User: Which surface does this 77-residue minibinder cover on S-adenosylmethionine decarboxylase proenzyme from Actinomycetes?

Target: MPDVGRFTGRHVLAELHGVDPELLDDPERLGELLRAAVTEAGATVLDVVAQRFAPQGATVIALLAESHASVHTYPEHGSLFADVFTCGERADPEHALRLLATSLHAASVHLSVLHRGER

Starting binder: SEEERKFRIIANMLWSVALRLLPVNEEETGKLLEKIESANMEELKEIYEEAKKFAEKYNADQHMKVIFKVLKRLLES

Computed backbone of the complex, before any changes:
Amino acid sequence: MPDVGRFTGRHVLAELHGVDPELLDDPERLGELLRAAVTEAGATVLDVVAQRFAPQGATVIALLAESHASVHTYPEHGSLFADVFTCGERADPEHALRLLATSLHAASVHLSVLHRGER
Amino acid sequence: SEEERKFRIIANMLWSVALRLLPVNEEETGKLLEKIESANMEELKEIYEEAKKFAEKYNADQHMKVIFKVLKRLLES
């Protein structure tokens, strides 16, 4: 059986507010920004899945060699909720989310950092 | 290996789903988190179905449905 080490990593949750609704309703652009952010933070992107919703809003999921990243947008509130989970030491999920927040020009950013597998 | 990576991605995505459900029902969601930590691939399929029912019961929004769509593709690949 796989051991607890497969869950060892960092999981960062983010709430971004005050983001331009046009950006939040643009899954292609969000996908580009998410890919760039996680790549700069040391992750390897395997695939990006984007789904736009009616009348607005989107979800973008990046599958990473290190695990995953996701973005869920609510243009009606100017808000984005994200999480990045990475295993190992090379990828930096907090850095990825701060880069994303900067790229989106978010007015506020709230991060929660969870360390898994280490006690 | 590619199988080990897929397993890890599925487990971690299910964990993220459970964390999103935690505020809705801490006790039941805590049990899901515990199950994920010790699961093999066959058990992850069962946990996926359990988490999906949970999300539907608590009126999960369309953003969560995309997560389950991706998880389903990974489980079936």

Advisor: Mainly through helices 1 and 4, it covers a sheet bearing target I61, H68, H72, Y74 and F85, plus loops around target F7, F53 and S67. All structures and binding outcomes here are computed, not measured. Each round is compared with the best design so far, the reference.

User: Binder L19, in helix 1, grazes target H11 and L114. Would L19->E outcompete the reference?

Advisor: Plausibly not; they look evenly matched. Glutamate hydrogen-bonds to target H11, but binder S16 loses its bond to target D83, perhaps cancelling the benefit.

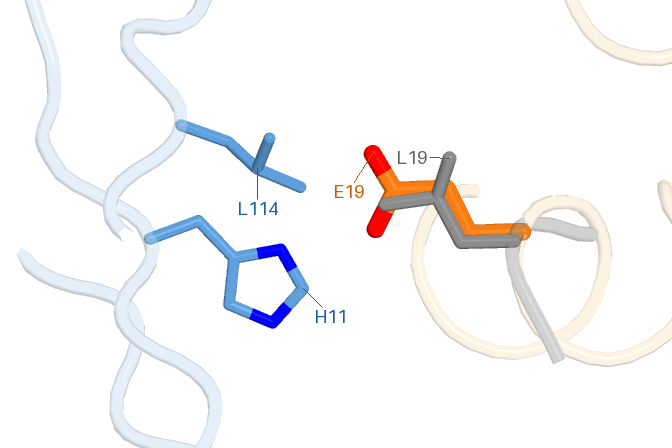
L19->E, with the old side chain gray, the new one orange, and target H11 and L114 blue. The close-ups each come from a single predicted structure, whose polar contacts are dashed; a bond that most other predictions lack is treated as absent in the text.

User: Binder E37, in helix 2, skims target R6 and F7. Does E37->R with L19->K improve binding?

Advisor: No, predicted binding stays about the same. Arginine hydrogen-bonds to target G117's backbone, while lysine finds no lasting partner.

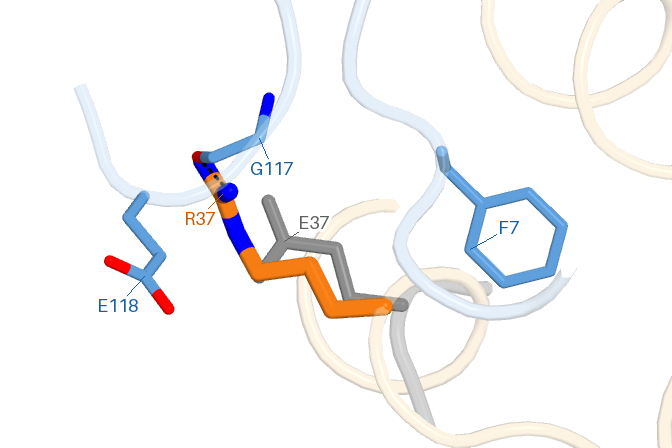
E37->R beside target F7, G117 and E118.

User: Binder N12, in helix 1, hydrogen-bonds to target S67 and R116 and rests against F85. What happens with N12->G?

Advisor: Predicted binding increases, making this the reference. Glycine only brushes the target, but binder R8 gains a backbone hydrogen bond to target S67, and binder I9 and L19 gain packing, though some other contacts go. Removing the side chain may let the helix settle closer.

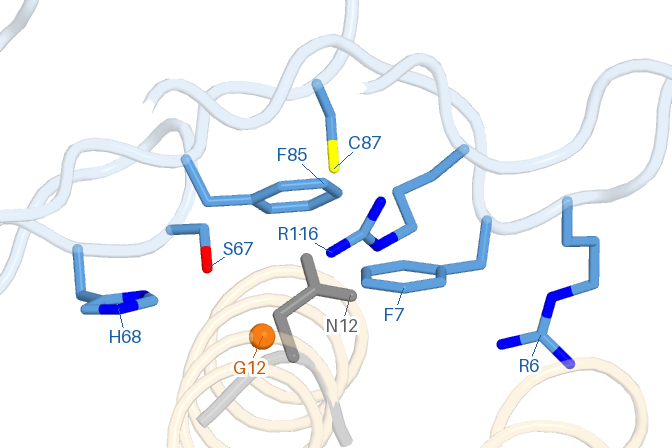
N12->G among target S67, H68, F85 and R116.

User: In helix 1, binder R5 touches target L46 and A65, and binder A11 touches target F7. Is R5->E with A11->M a gain or a loss?

Advisor: A predicted gain, so both carry forward. They keep those partners, and binder R8 adds packing with target E66 and S67. Methionine may cover the aromatic ring better, but neither edit can be credited alone.

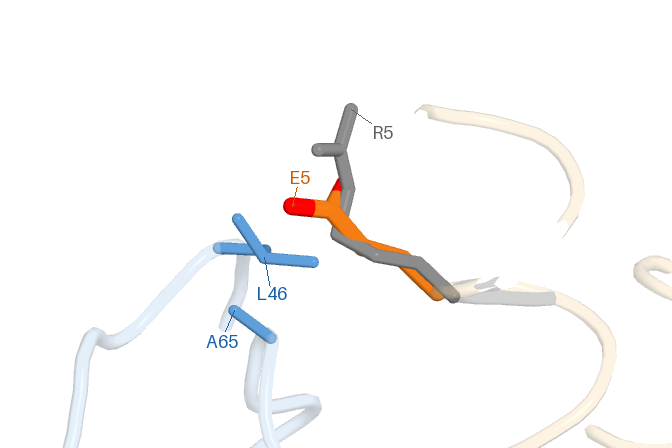
R5->E beside target L46 and A65.

User: Binder G12 lightly touches target H11, S67, H68 and F85; binder Q62, in helix 4, lies against target F53. True or false: G12->N with Q62->E strengthens binding.

Advisor: False; predicted binding gets far weaker. Glutamate keeps target F53 and asparagine recovers its hydrogen bonds, but binder R8 loses target E66 and S67. Asparagine may prop the helix away.

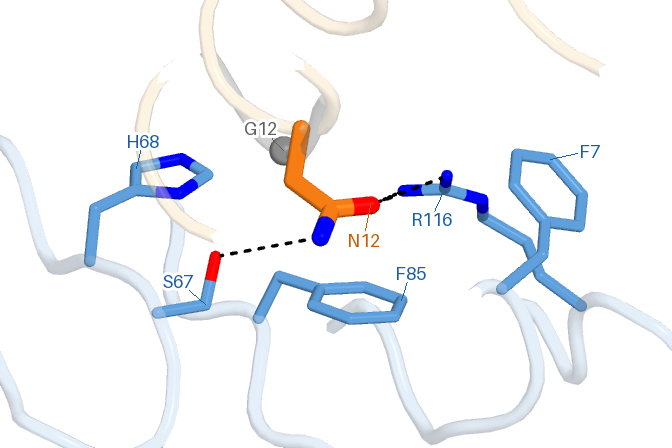
G12->N among target S67, F85 and R116.

User: Binder H63, in helix 4, nestles among target F53, H72, T73 and Y74, hydrogen-bonding to T59 and the A58 and T73 backbones. Would H63->V beat the reference?

Advisor: No, it is expected to lose heavily. Valine retains only target H72, and binder D61 loses its bond to target Y74. This site seems to need histidine's combination of flat ring and polar nitrogens.

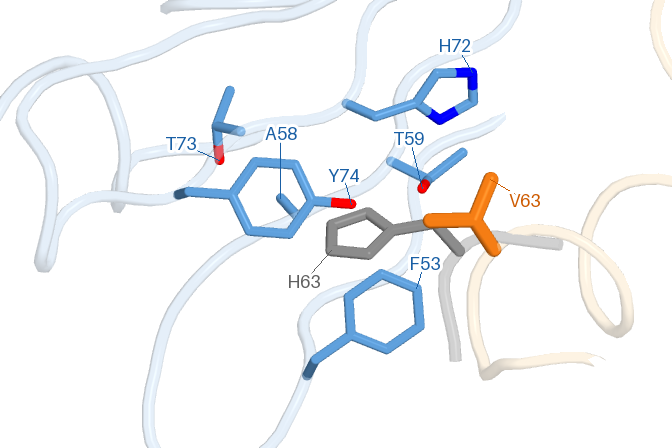
H63->V among target F53, T59, H72 and Y74.

User: Binder F7, in helix 1, contacts target V4; binder loop residue A39 grazes target V4 and G5. Does F7->W with A39->M bind better?

Advisor: No, it is predicted to bind worse. Both new side chains meet target F7, and binder L19 loses target L114. The added bulk may shift the binder, though either edit could be responsible.

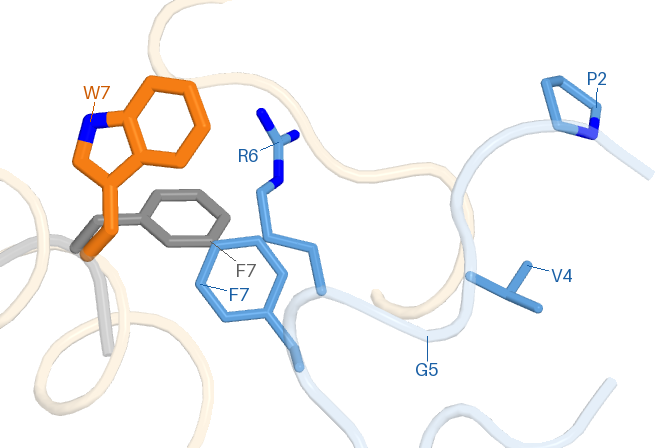
Binder F7->W near target V4, R6 and F7.

User: Binder Q62 rests on target F53. What happens with Q62->E alone?

Advisor: Modelled binding stays put, and so does that contact. This points to G12->N as the cause of the earlier pair's large loss.

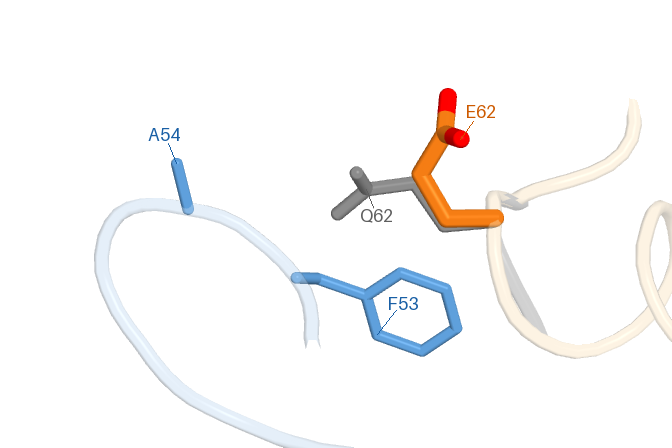
Q62->E beside target F53 and A54.

User: Binder S38, in helix 2, skims target V4 and G5. Is S38->T a gain or a loss?

Advisor: Neither, by prediction. Threonine just brushes target G5, probably too peripheral for an extra methyl to matter.

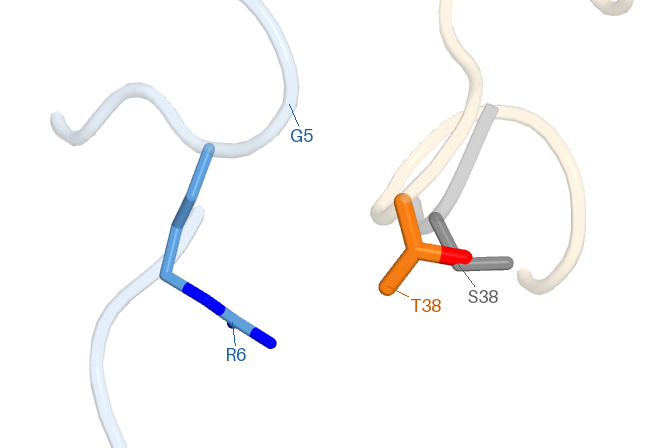
S38->T near target G5 and R6.

User: Binder I67, in helix 4, leans on target H72. True or false: I67->M strengthens binding.

Advisor: True, predicted binding improves, and the edit joins the reference. Methionine reaches target I61 and S70 as well as H72, and binder V70 picks up target I61. A flexible, unbranched chain likely fills this space better.

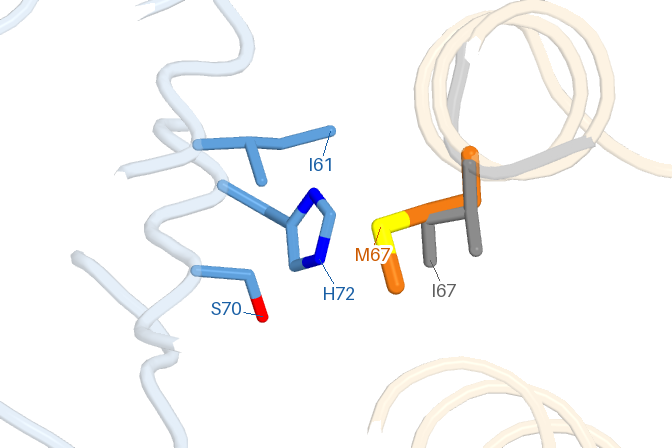
I67->M among target I61, S70 and H72.

User: Binder F7 now sits against target R6 and F7. Would F7->H outcompete the reference?

Advisor: Plausibly not; the predictions are evenly matched. Histidine keeps target F7, suggesting a smaller, more polar ring suffices.

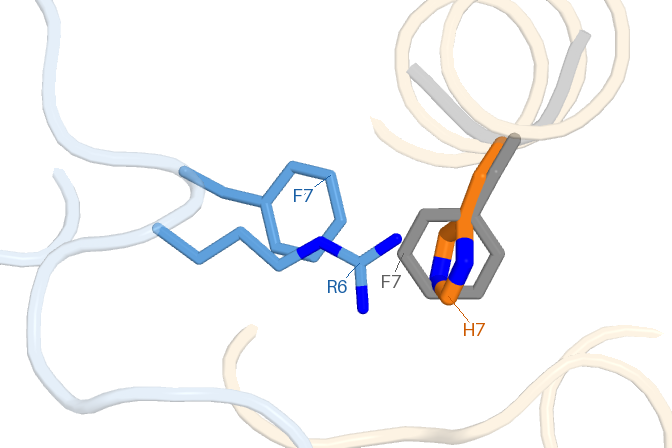
Binder F7->H beside target R6 and F7.

User: Binder M67 spans target I61, S70 and H72. Does M67->F improve binding?

Advisor: No, computed binding worsens. Phenylalanine adds target H68, but binder V70 trades target I61 for L63, and binder R20's hydrogen bond moves from target Y74 to H72. The rigid ring may displace its neighbours.

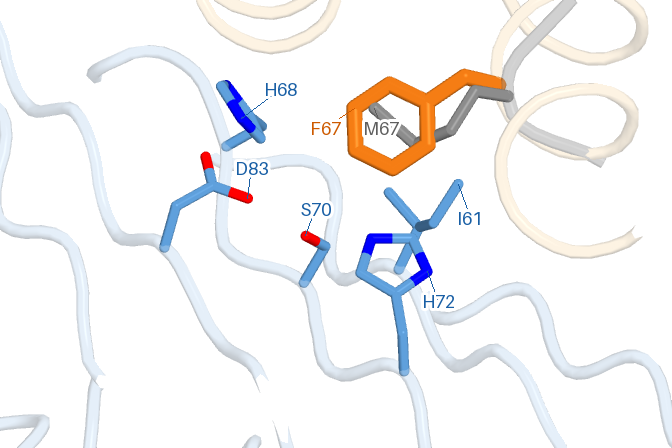
M67->F among target I61, H68, S70 and H72.

User: Binder G12 lies close to target S67 and F85, and binder Q62 against target F53. What happens with G12->Y plus Q62->L?

Advisor: Predicted binding drops sharply. Leucine keeps target F53; tyrosine meets target F7, S67 and F85 and hydrogen-bonds to T8's backbone. However, binder E5, F7 and R8 lose contacts. Crowding at binder position 12 would fit the earlier rounds, although leucine's effect is not isolated.

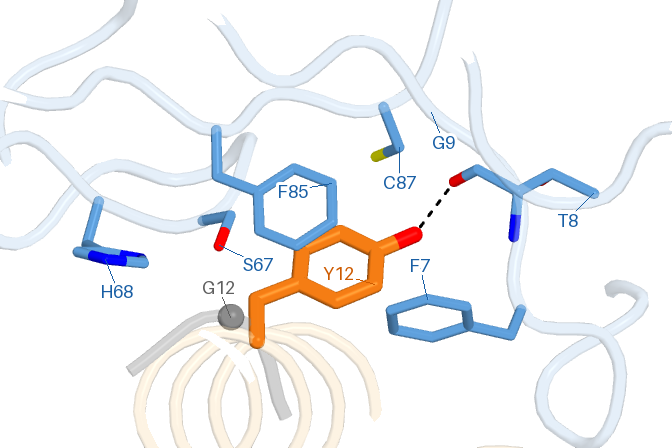
G12->Y among target F7, T8, S67 and F85.

User: Binder S38 currently has no stable contact. Is S38->N a gain or a loss?

Advisor: A wash, as modelled. Asparagine scarcely reaches target V4, again suggesting a peripheral position.

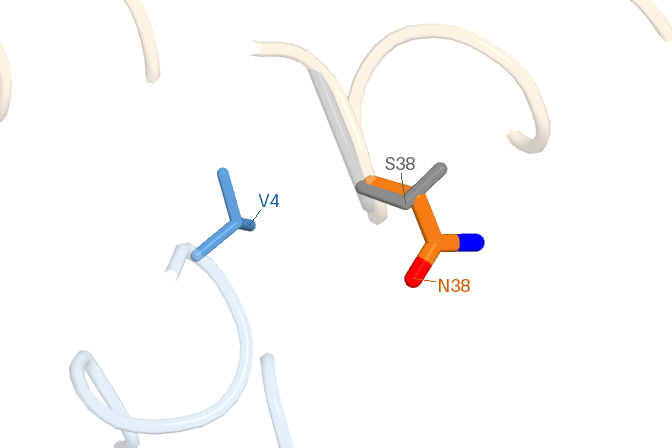
S38->N near target V4.

User: Binder W15, in helix 1, covers target F85 and R116. True or false: W15->I strengthens binding.

Advisor: False; predicted binding is essentially unchanged. Isoleucine contacts target F7 and H11 instead, perhaps an even exchange of packing.

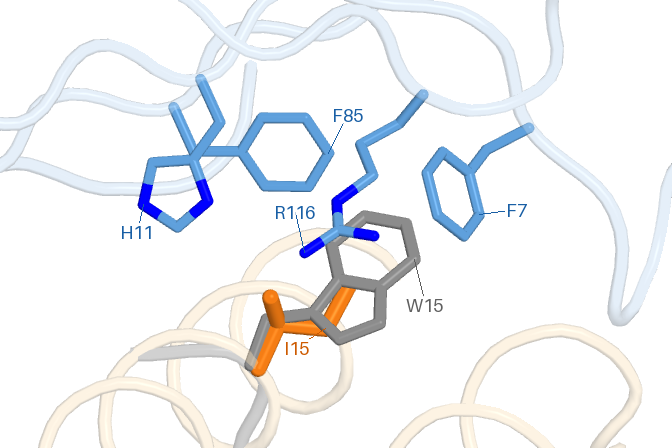
W15->I among target F7, H11, F85 and R116.

User: Binder L19 now rests against target L13 and L114. Would L19->E beat this reference?

Advisor: Plausibly not; they are predicted to tie. Glutamate keeps target L13 and forms a salt bridge with target R116, which may only repay the cost of shedding water.

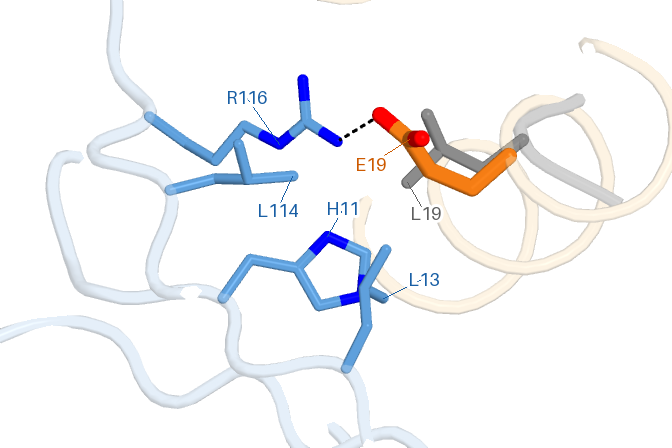
L19->E among target L13, L114 and R116.

User: Binder M13, in helix 1, presses against target I61 and H68. Does M13->A bind better?

Advisor: No, it is expected to bind worse. Alanine only grazes target H68, probably leaving a gap, and binder F7 and R8 both lose target F7.

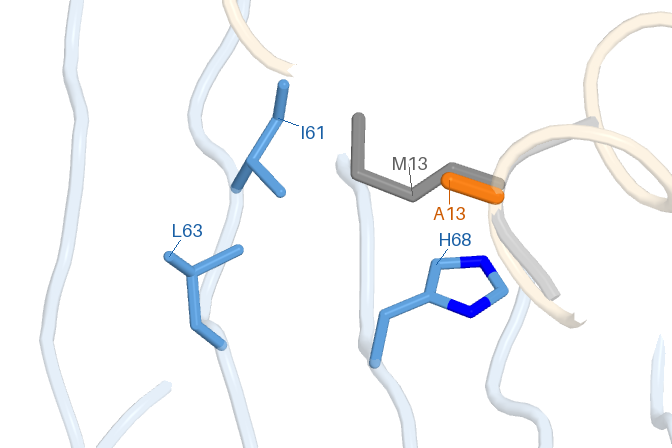
M13->A beside target I61, L63 and H68.

User: Binder E5 touches target L46 and A65. What happens with E5->S?

Advisor: Computed binding holds steady. Serine stays against target A65 and hydrogen-bonds to its backbone, so negative charge seems unnecessary here.

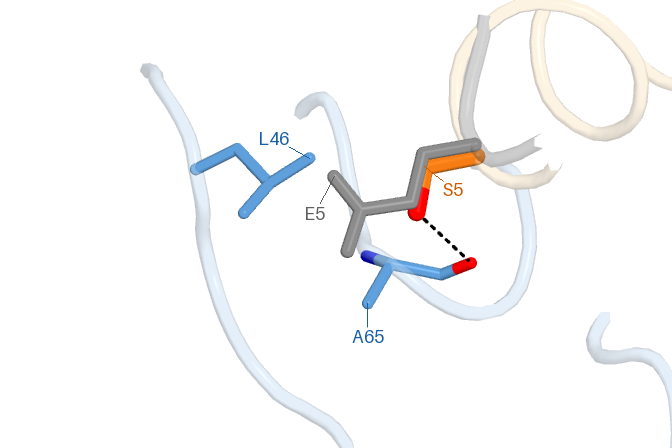
E5->S beside target L46 and A65.

User: Binder F7 contacts target R6 and F7; binder R20, in helix 1, touches target H72 and hydrogen-bonds to Y74. Is F7->H with R20->M a gain or a loss?

Advisor: Seemingly neither, in the predictions. Histidine keeps target F7 and methionine keeps target H72, so arginine's hydrogen bond looks dispensable.

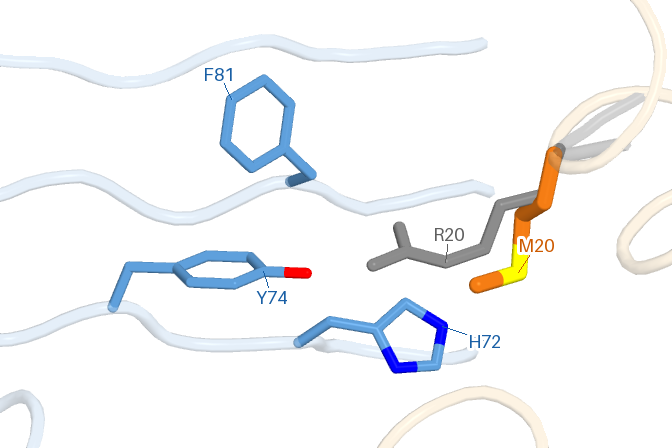
R20->M near target H72, Y74 and F81.

User: Which design comes out best overall?

Advisor: The one carrying R5->E, A11->M, N12->G and I67->M. It is predicted to bind far better than the start, with a confidently modelled interface.

Final binder: SEEEEKFRIIMGMLWSVALRLLPVNEEETGKLLEKIESANMEELKEIYEEAKKFAEKYNADQHMKVMFKVLKRLLES

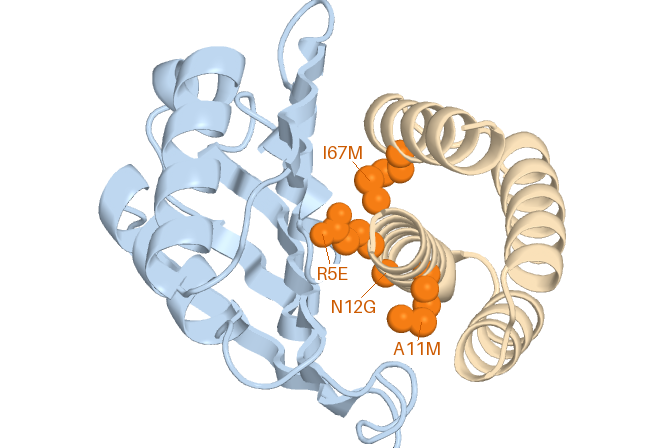
The final complex, with the target pale blue, the binder pale orange and the changed side chains as orange spheres.

User: What does this target want from a binder?

Advisor: The predictions favor two closely seated helices. On binder helix 4, they favor histidine at 63, hydrogen-bonding to target T59 and nearby backbone, and flexible methionine at 67, spanning target I61, S70 and H72. On binder helix 1, they favor glycine at 12, apparently letting binder R8 engage target S67, and a long nonpolar side chain at 13 against target I61 and H68. Binder E5 and M11 help when introduced together, though serine serves equally at 5.

They argue against asparagine and probably bulkier residues at binder position 12, alanine at 13, valine at 63, phenylalanine at 67, and F7->W combined with A39->M. Binder positions 15, 19, 20, 38 and 62 tolerate some change without predicted benefit. On this surface, close fit appears to matter more than added hydrogen bonds or salt bridges.